# Editing a nanobody against a Bacillus cereus group four-helix bundle protein

A tyrosine on one helix of the target, a four-helix bundle protein from the Bacillus cereus group, lay at the center of the site covered by the starting nanobody. All structures and effects described here were computed by structure prediction, and none was measured.

Target sequence: MIDVKDPVFISYCESLIDKTYKILPLYEEKNVGLASNIESLVIEVFGLHRVIDKLRLSAEYVTLVSTLKALEIYIKEDVISHREIKREVFKCIGLIKKIREVAMQSGE

Starting nanobody: EVQLVESGGGLVQAGESLRLSCAASGSISNFEVIGWYRQPPGKQREGVAAIVPGAPIRYAESVKGRFAISKANAKNTVYLQMNSLRPEDTAVYYCKVRIRGIDYWGQGTQVTVSS

Co-folded model of the target and the binder:
């Protein structure tokens, strides 16, 4: 069980931000592994609720999971523009940053 | 098991509107994605519009502002409102529903837009 106050979790959020950013260059280079990369990220982020109980109550976490799942689907269905992908990627990054910020503050 | 039947296609002039319907034989309340796709003559099937629960509705850039996807829960039916039709919208239109990882496709309805 990983506590959200754990420095490992805070560092892990930084890793998620990096992985989320990498969606953009993969899309821009038309990398055939883009959909698989997003799918893996979705599985990874969704799995966090099984090891961190407090995340289930976070509106930011719920929104992050749903946004990433939708992004994977819309990319596979080819019904999303480059501009919209950028918007959703930065939305996800903002959500991860908010989750990290709350974790840093809950040491009280 | 879900069976999908499209209807509402036909021959229209540029600038006119059509509404496509996709009636489902089974419940689609647990859908992962509902969408409309089209196959223009001699081209690959392409996405037109999609609904993912909890996310904004998305459209292909070529149809934004002209087409609208919707779902009538009580009728277990998905719609595609197509306004300001252009000759390049000519295609066979298909609906798809994904449930528990399985894609269910309709057989398609022809839309032909003459100039």
């Amino acid at each position: 069980m990983i506590d959200v106050k754990d420095p490992v979790f805070i560092s892990y959020c930084e890793s998620l931000i990096d992985k989320t950013y990498k969606i953009l260059p993969l899309y821009e280079e038309k990398n055939v592994g883009l959909a698989s990369n997003i799918e893996s990220l979705v599985i990874e982020v969704f799995g966090l609720h099984r090891v961190i109980d407090k995340l289930r109550l976070s509106a930011e976490y719920v929104t992050l999971v749903s946004t990433l799942k939708a992004l994977e689907i819309y990319i596979k269905e080819d019904v999303i523009s480059h501009r919209e992908i950028k918007r959703e990627v930065f939305k996800c990054i903002g959500l991860i940053k908010k989750i990290r910020e709350v974790a840093m503050q809950s040491g009280e | 098991e879900v069976q999908l039947v499209e209807s509402g296609g036909g021959l229209v002039q540029a600038g006119e509107s059509l509404r496509l319907s996709c009636a489902a034989s089974g419940s689609i309340s647990n859908f992962e994605v509902i969408g409309w796709y089209r196959q223009p003559p001699g081209k690959q099937r392409e996405g037109v519009a999609a609904i993912v629960p909890g996310a904004p509705i998305r459209y292909a850039e070529s149809v934004k502002g002209r087409f609208a996807i919707s779902k009538a829960n009580a009728k277990n039916t998905v719609y595609l409102q197509m306004n300001s039709l252009r000759p390049e919208d000519t295609a066979v239109y298909y609906c798809k529903v994904r449930i528990r990882g399985i894609d269910y496709w309709g057989q398609g309805t022809q839309v032909t837009v003459s100039s």

Numbering is sequential along each chain and follows no antibody scheme. The tyrosine, target Y74, was surrounded by binder CDR2 residues A50, V52, A55, P56 and R58. Nearby, target E77 accepted a hydrogen bond from binder Y37 and formed salt bridges with K96 and R98 of CDR3. Each variant was made from, and compared with, the baseline, meaning the best design up to that point.

## Variant 1

Predicted binding after Y to I at position 59 was greatly reduced. Binder Y59, in CDR2, had only grazed target V79, so its contacts did not explain why the variant could not be placed reliably.

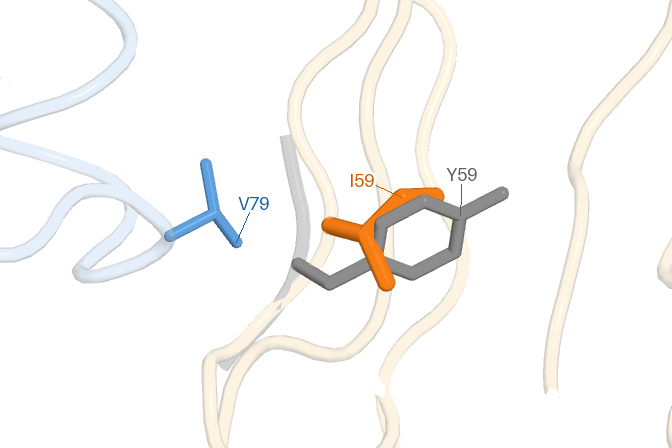
Y to I at position 59 beside target V79, with the old side chain gray, the new one orange and the target blue. The close-ups each come from a single predicted structure, whose polar contacts are dashed; some don't hold up in repeat predictions, and the text doesn't count them.

## Variant 2

Per the model, R to Y at position 58 with Y to P at position 59 sharply lowered affinity. Binder R58 had rested against target Y74, V79 and E84 and formed salt bridges with E84 and E88. No dependable complex emerged, and either edit could have been responsible.

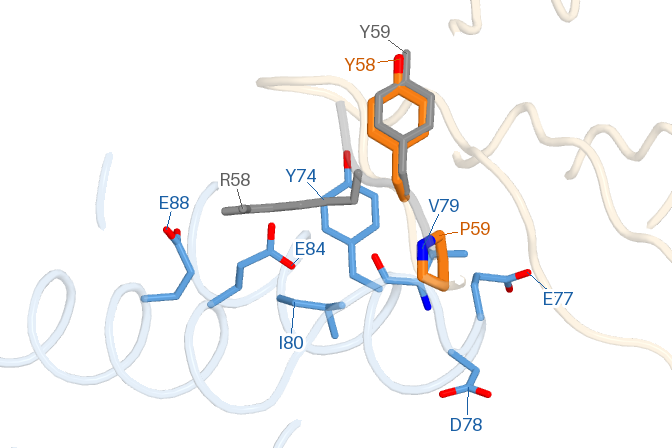
R to Y at position 58 and Y to P at position 59, overlaid on the earlier pose near target Y74, V79 and E84.

## Variant 3

With E to N at position 32, P to K at position 56 and R to V at position 58, predicted recognition was much poorer. Binder E32 in CDR1 had only brushed target I73, whereas P56 had made a backbone hydrogen bond to target Y74 and R58 had lain against it. The new arrangement was uncertain, and the effects were inseparable.

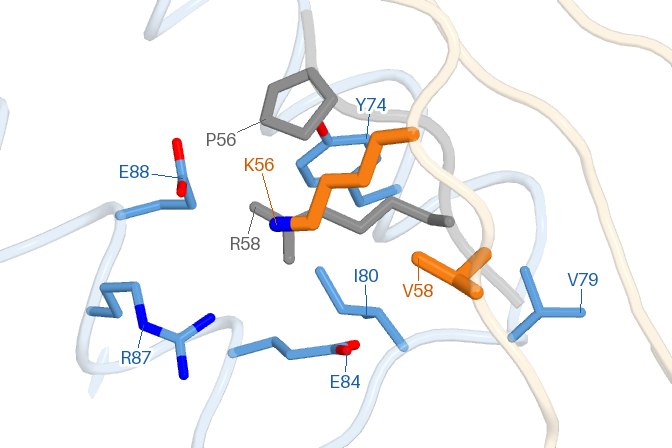
R to V at position 58 and P to K at position 56, near target Y74, V79 and E84.

## Variant 4

With A to H at position 55 and Y to H at position 59, the modelled interaction gained strength over the baseline. Binder A55 had touched target Y74. H55 instead lay against target S66, T67 and A70, hydrogen bonding to both the side chain and backbone of S66, while binder H59 still only skimmed target V79.

Histidine offers a flat ring with polar nitrogens, which plausibly suited this patch of small, partly hydroxyl-bearing residues, although neither edit was tested alone. Both were carried forward.

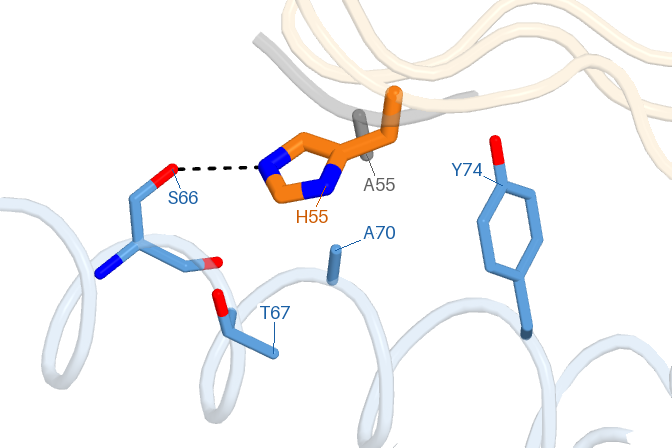
A to H at position 55, with target S66, T67, A70 and Y74.

## Variant 5

The computed effect of R to Q at position 58 on binding was about neutral. Glutamine gave up the salt bridges to target E84 and E88 but kept contact with Y74, V79 and E84 and added I80. Binder H59 gained a backbone hydrogen bond to target V79. These gains, and the removal of a positive charge near target R87, may have offset the loss. The edit was not kept.

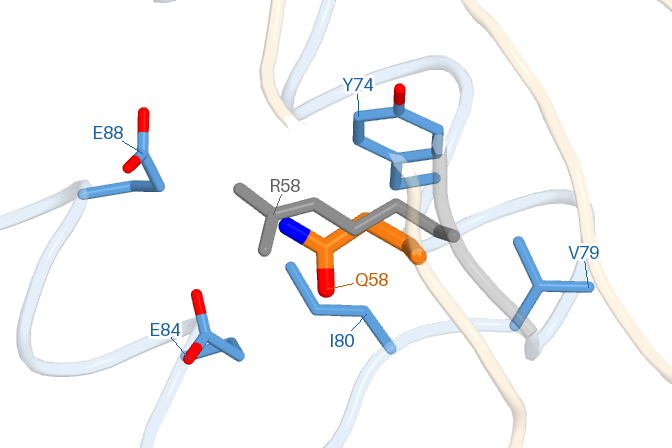
R to Q at position 58, with target Y74, I80, E84 and E88.

## Variant 6

Expected binding after H to Y at position 55 and R to A at position 58 fell steeply, and no trustworthy placement was found. Tyrosine may have been too large to reproduce the hydrogen bonds to target S66, and alanine too short to span target Y74, V79 and E84.

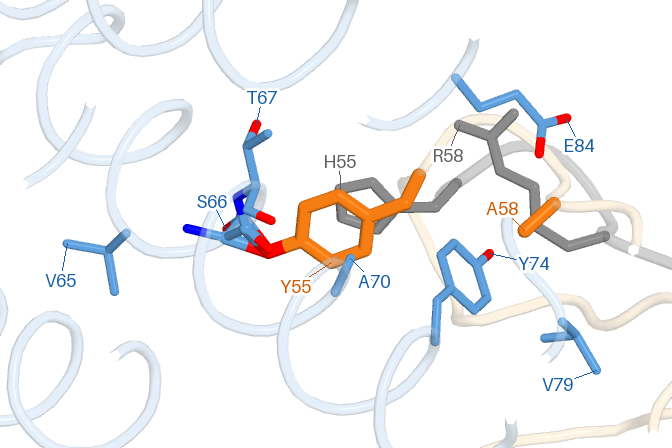
H to Y at position 55 and R to A at position 58, with target S66, Y74 and E84.

## Variant 7

According to the model, H to M at position 55 with R to F at position 58 greatly lowered affinity. The nanobody adopted a different pose, with M55 against target V42 and F46, and F58 against target F46, Y61, V62 and V65. Replacing two polar side chains with hydrophobic ones may have favored this greasier surface.

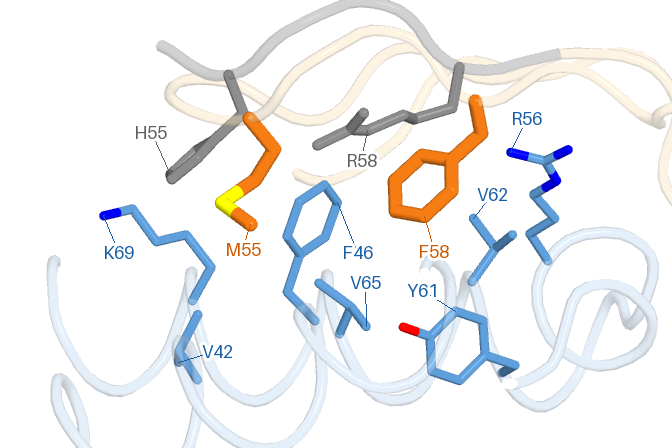
R to F at position 58 and H to M at position 55, with the old binder overlaid on the new pose near target V42, F46 and Y61.

## Variant 8

With V to I at position 33 and V to T at position 52, modelled recognition was far poorer. Both binder valines had contacted target I73, and V52 also met target A70 and Y74. The variant had no reliable pose; added bulk or a hydroxyl group could each have disturbed this nonpolar cluster.

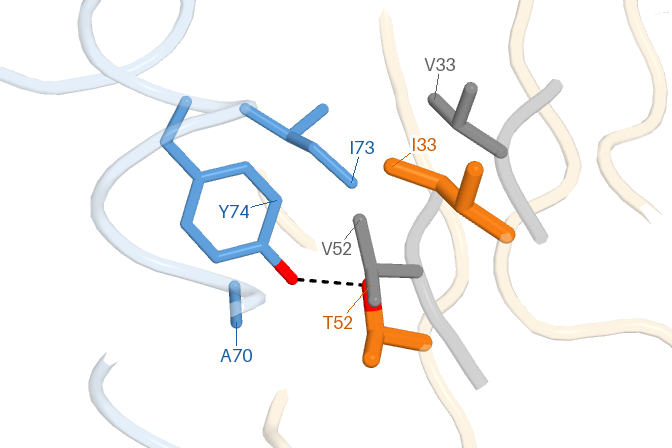
V to T at position 52 and V to I at position 33, with target A70, I73 and Y74.

## Variant 9

With V to G at position 33, H to Y at position 55 and R to S at position 58, the predicted interaction lost much of its strength. The edits replaced side chains that had met target I73, S66 and Y74, respectively. The complex was poorly defined, and no single edit could be blamed.

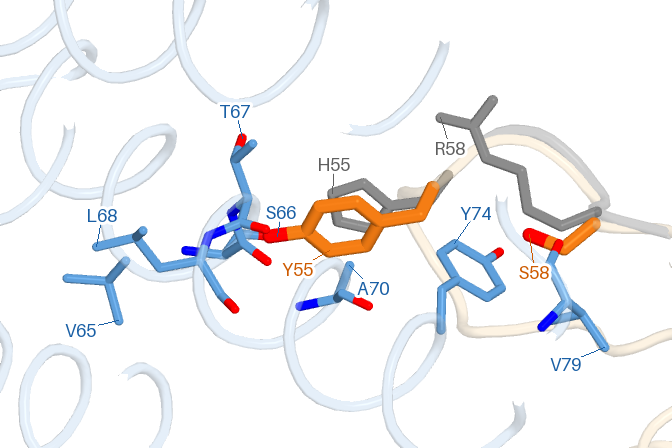
H to Y at position 55 and R to S at position 58, overlaid on the earlier pose near target S66, A70 and Y74.

## Variant 10

The effect of I to P at position 57 on predicted binding was strongly favorable. This CDR2 position made only marginal contact with target Y74 before and after. However, binder R58 gained packing against target I80, and binder H59 formed a backbone-to-backbone hydrogen bond with target V79. Proline restricts backbone rotation and may have held its neighbors in a shape suited to the target loop. The edit joined the baseline.

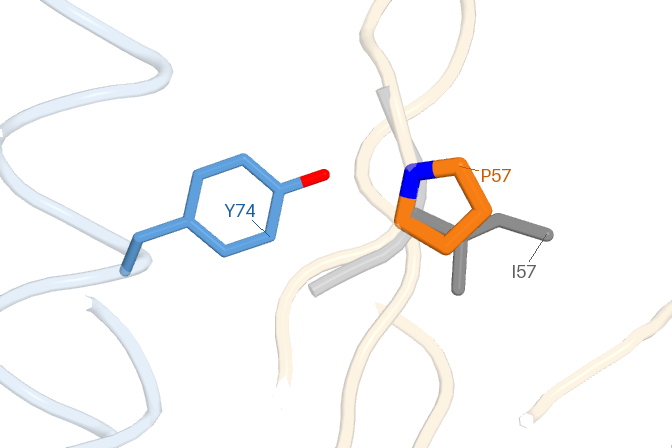
I to P at position 57, beside target Y74.

## Variant 11

Computed binding after R to F at position 58 and R to S at position 98 was much reduced, with no credible pose. Neither new residue could replace the salt bridges from binder R58 to target E84 and E88, or from binder R98 to target E77. Variant 5 had tolerated losing the first pair, so suspicion fell on the aromatic ring or the lost E77 partner.

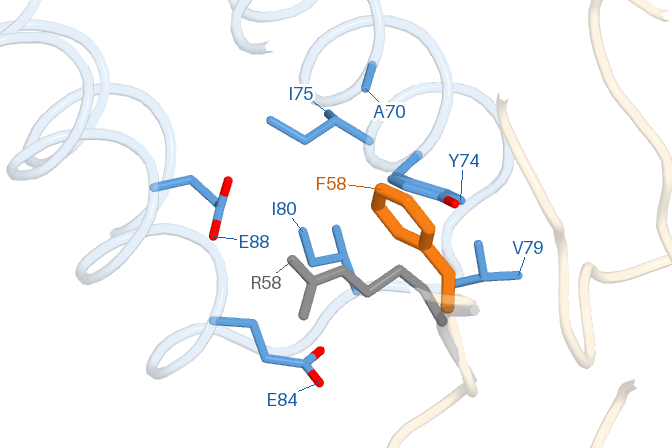
R to F at position 58, overlaid on the earlier pose near target Y74, I80 and E84.

## Variant 12

Per the model, V to A at position 52, P to D at position 56 and R to L at position 58 lowered affinity severely. Placement became uncertain. Alanine probably covered less of target A70, I73 and Y74, while the other edits made the binder more negative near an acidic stretch of the target.

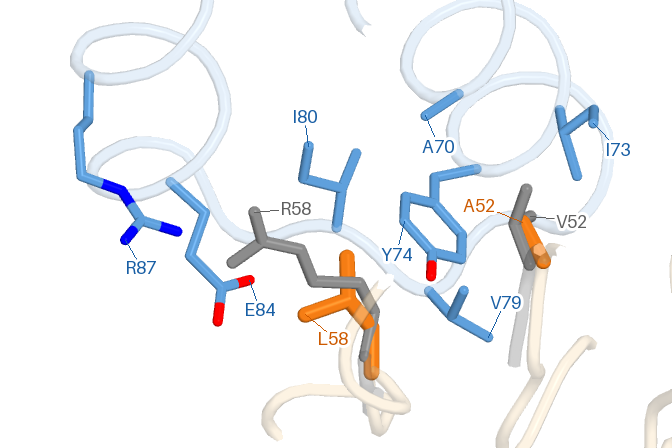
R to L at position 58 and V to A at position 52, with target I73, Y74 and E84.

## Variant 13

With H to N at position 55 and P to I at position 56, predicted recognition was poorer. Binder N55 touched target A70 and Y74 but lacked the hydrogen bonds to S66, whereas binder I56 preserved the backbone bond to target Y74. The shorter reach of asparagine was thus the likelier cause, though it was not isolated.

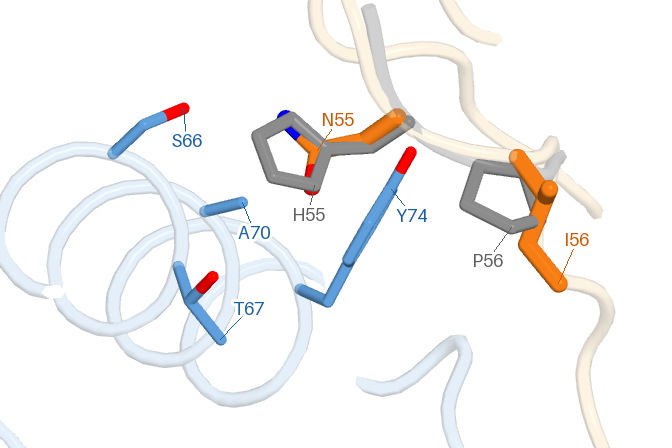
H to N at position 55 and P to I at position 56, with target S66, A70 and Y74.

## Variant 14

With F to Y at position 31, P to Q at position 56 and R to Q at position 58, the modelled interaction grew stronger than the baseline's. Binder position 31 made no consistent contact in either form, and Q56 retained the backbone bond to target Y74. Q58 lay against target Y74, I80 and E84 without the former salt bridges.

Elsewhere, binder A50 gained contact with target V79, and new backbone hydrogen bonds joined binder H59 to target S81 and binder A60 to target V79. Closer pairing with this loop may have explained the gain, which could not be assigned to one edit. All three were carried forward.

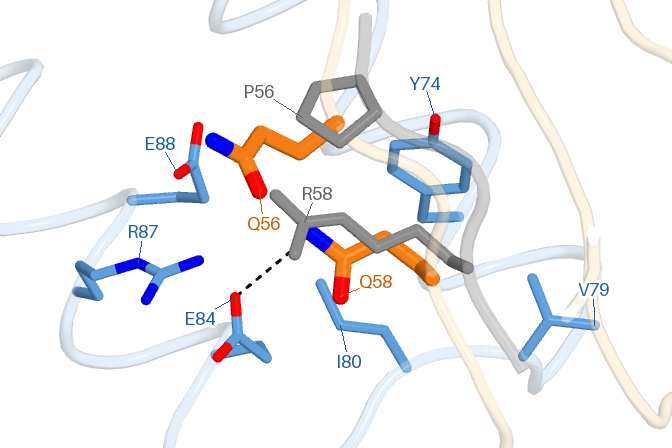
R to Q at position 58 and P to Q at position 56, with target Y74, V79, I80 and E84.

## Variant 15

The predicted effect of V to I at position 52 with K to H at position 96 was highly detrimental to binding. No well-defined complex resulted. Isoleucine may have crowded target A70, I73 and Y74, while histidine, shorter than lysine and mostly neutral, was unlikely to sustain the salt bridge to target E77.

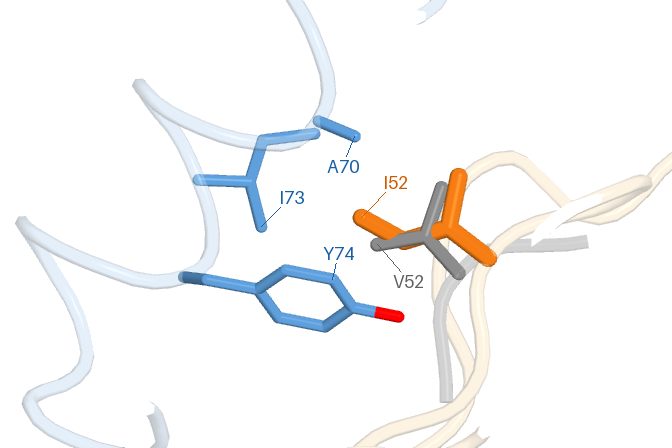
V to I at position 52, with target A70, I73 and Y74.

## Variant 16

Expected binding after A to M at position 50 and R to N at position 98 dropped sharply, leaving the pose unresolved. Binder A50 had fitted against target Y74 and V79, where methionine may have lacked room. Asparagine also removed a positive charge that had paired with target E77.

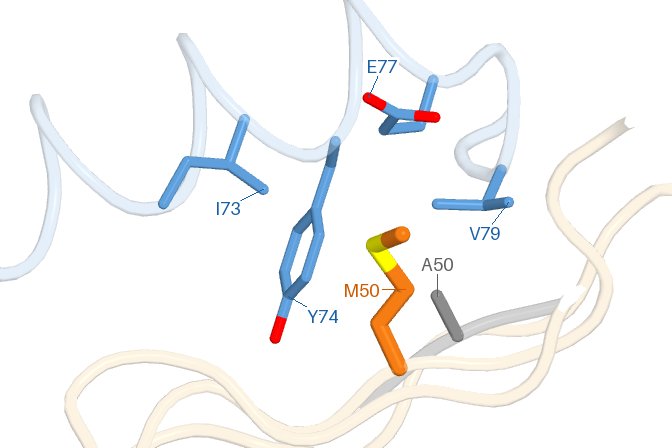
A to M at position 50, with target Y74, E77 and V79.

## Variant 17

In the model, V to D at position 52 greatly lowered affinity, and the nanobody could not be positioned with confidence. Valine had covered target A70, I73 and Y74. Burying a carboxylate against these largely nonpolar residues would probably strip it of water without supplying a countercharge.

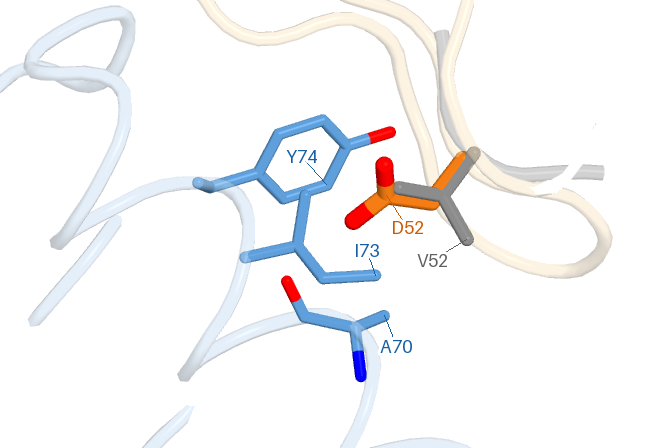
V to D at position 52, overlaid on the earlier pose near target A70, I73 and Y74.

## Variant 18

With A to M at position 50 and H to L at position 55, computed recognition was much poorer. The pose changed: binder position 50 exchanged target Y74 and V79 for L57 and V62, and position 55 exchanged target S66 and A70 for V42 and F46. As in variant 7, added hydrophobic groups may have favored another surface.

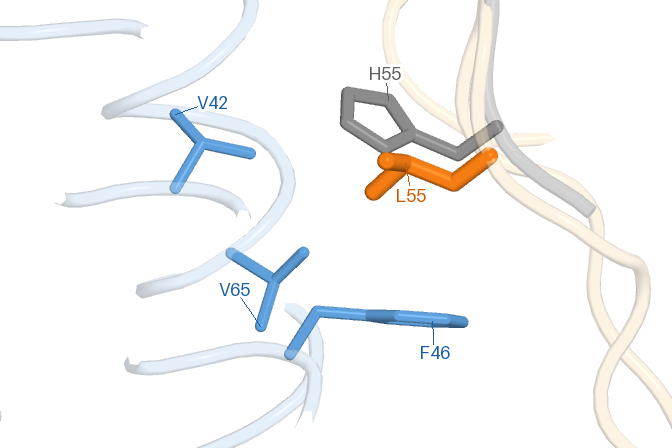
H to L at position 55, with the old binder overlaid on the new pose near target V42, F46 and V65.

## The final design and what the predictions favored

Variant 14 was the best design, with a confidently modelled interface and far better predicted binding than the start. It carried Y31, H55, Q56, P57, Q58 and H59.

Final nanobody: EVQLVESGGGLVQAGESLRLSCAASGSISNYEVIGWYRQPPGKQREGVAAIVPGHQPQHAESVKGRFAISKANAKNTVYLQMNSLRPEDTAVYYCKVRIRGIDYWGQGTQVTVSS

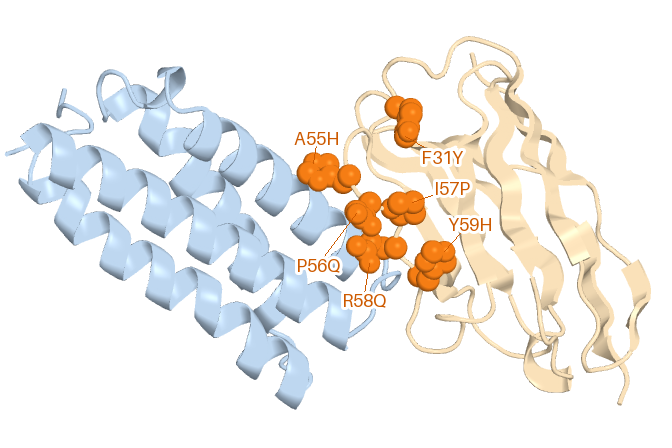
The final complex, with the target pale blue, the binder pale orange and side chains that differ from the start as orange spheres.

The predictions favored compact nonpolar binder residues, V33, A50 and V52, over the target surface around I73 and Y74. Target E77 remained paired with a hydrogen-bonding tyrosine at binder position 37 and positive charges at 96 and 98, although neither charge was tested alone. Histidine at binder position 55 extended the interface to target S66.

Along the target loop from V79 to S81, the predictions favored backbone pairing through binder positions 59 and 60, with proline at 57 and a long polar side chain, glutamine or arginine, at 58. Position 56 bonded through its backbone and kept that bond with several side chains.

They disfavored aspartate at binder position 52 and isoleucine at 59. They also disfavored combinations that enlarged position 50, resized 33 or 52, put hydrophobic or very small residues at 58, replaced H55, or removed a positive partner of target E77.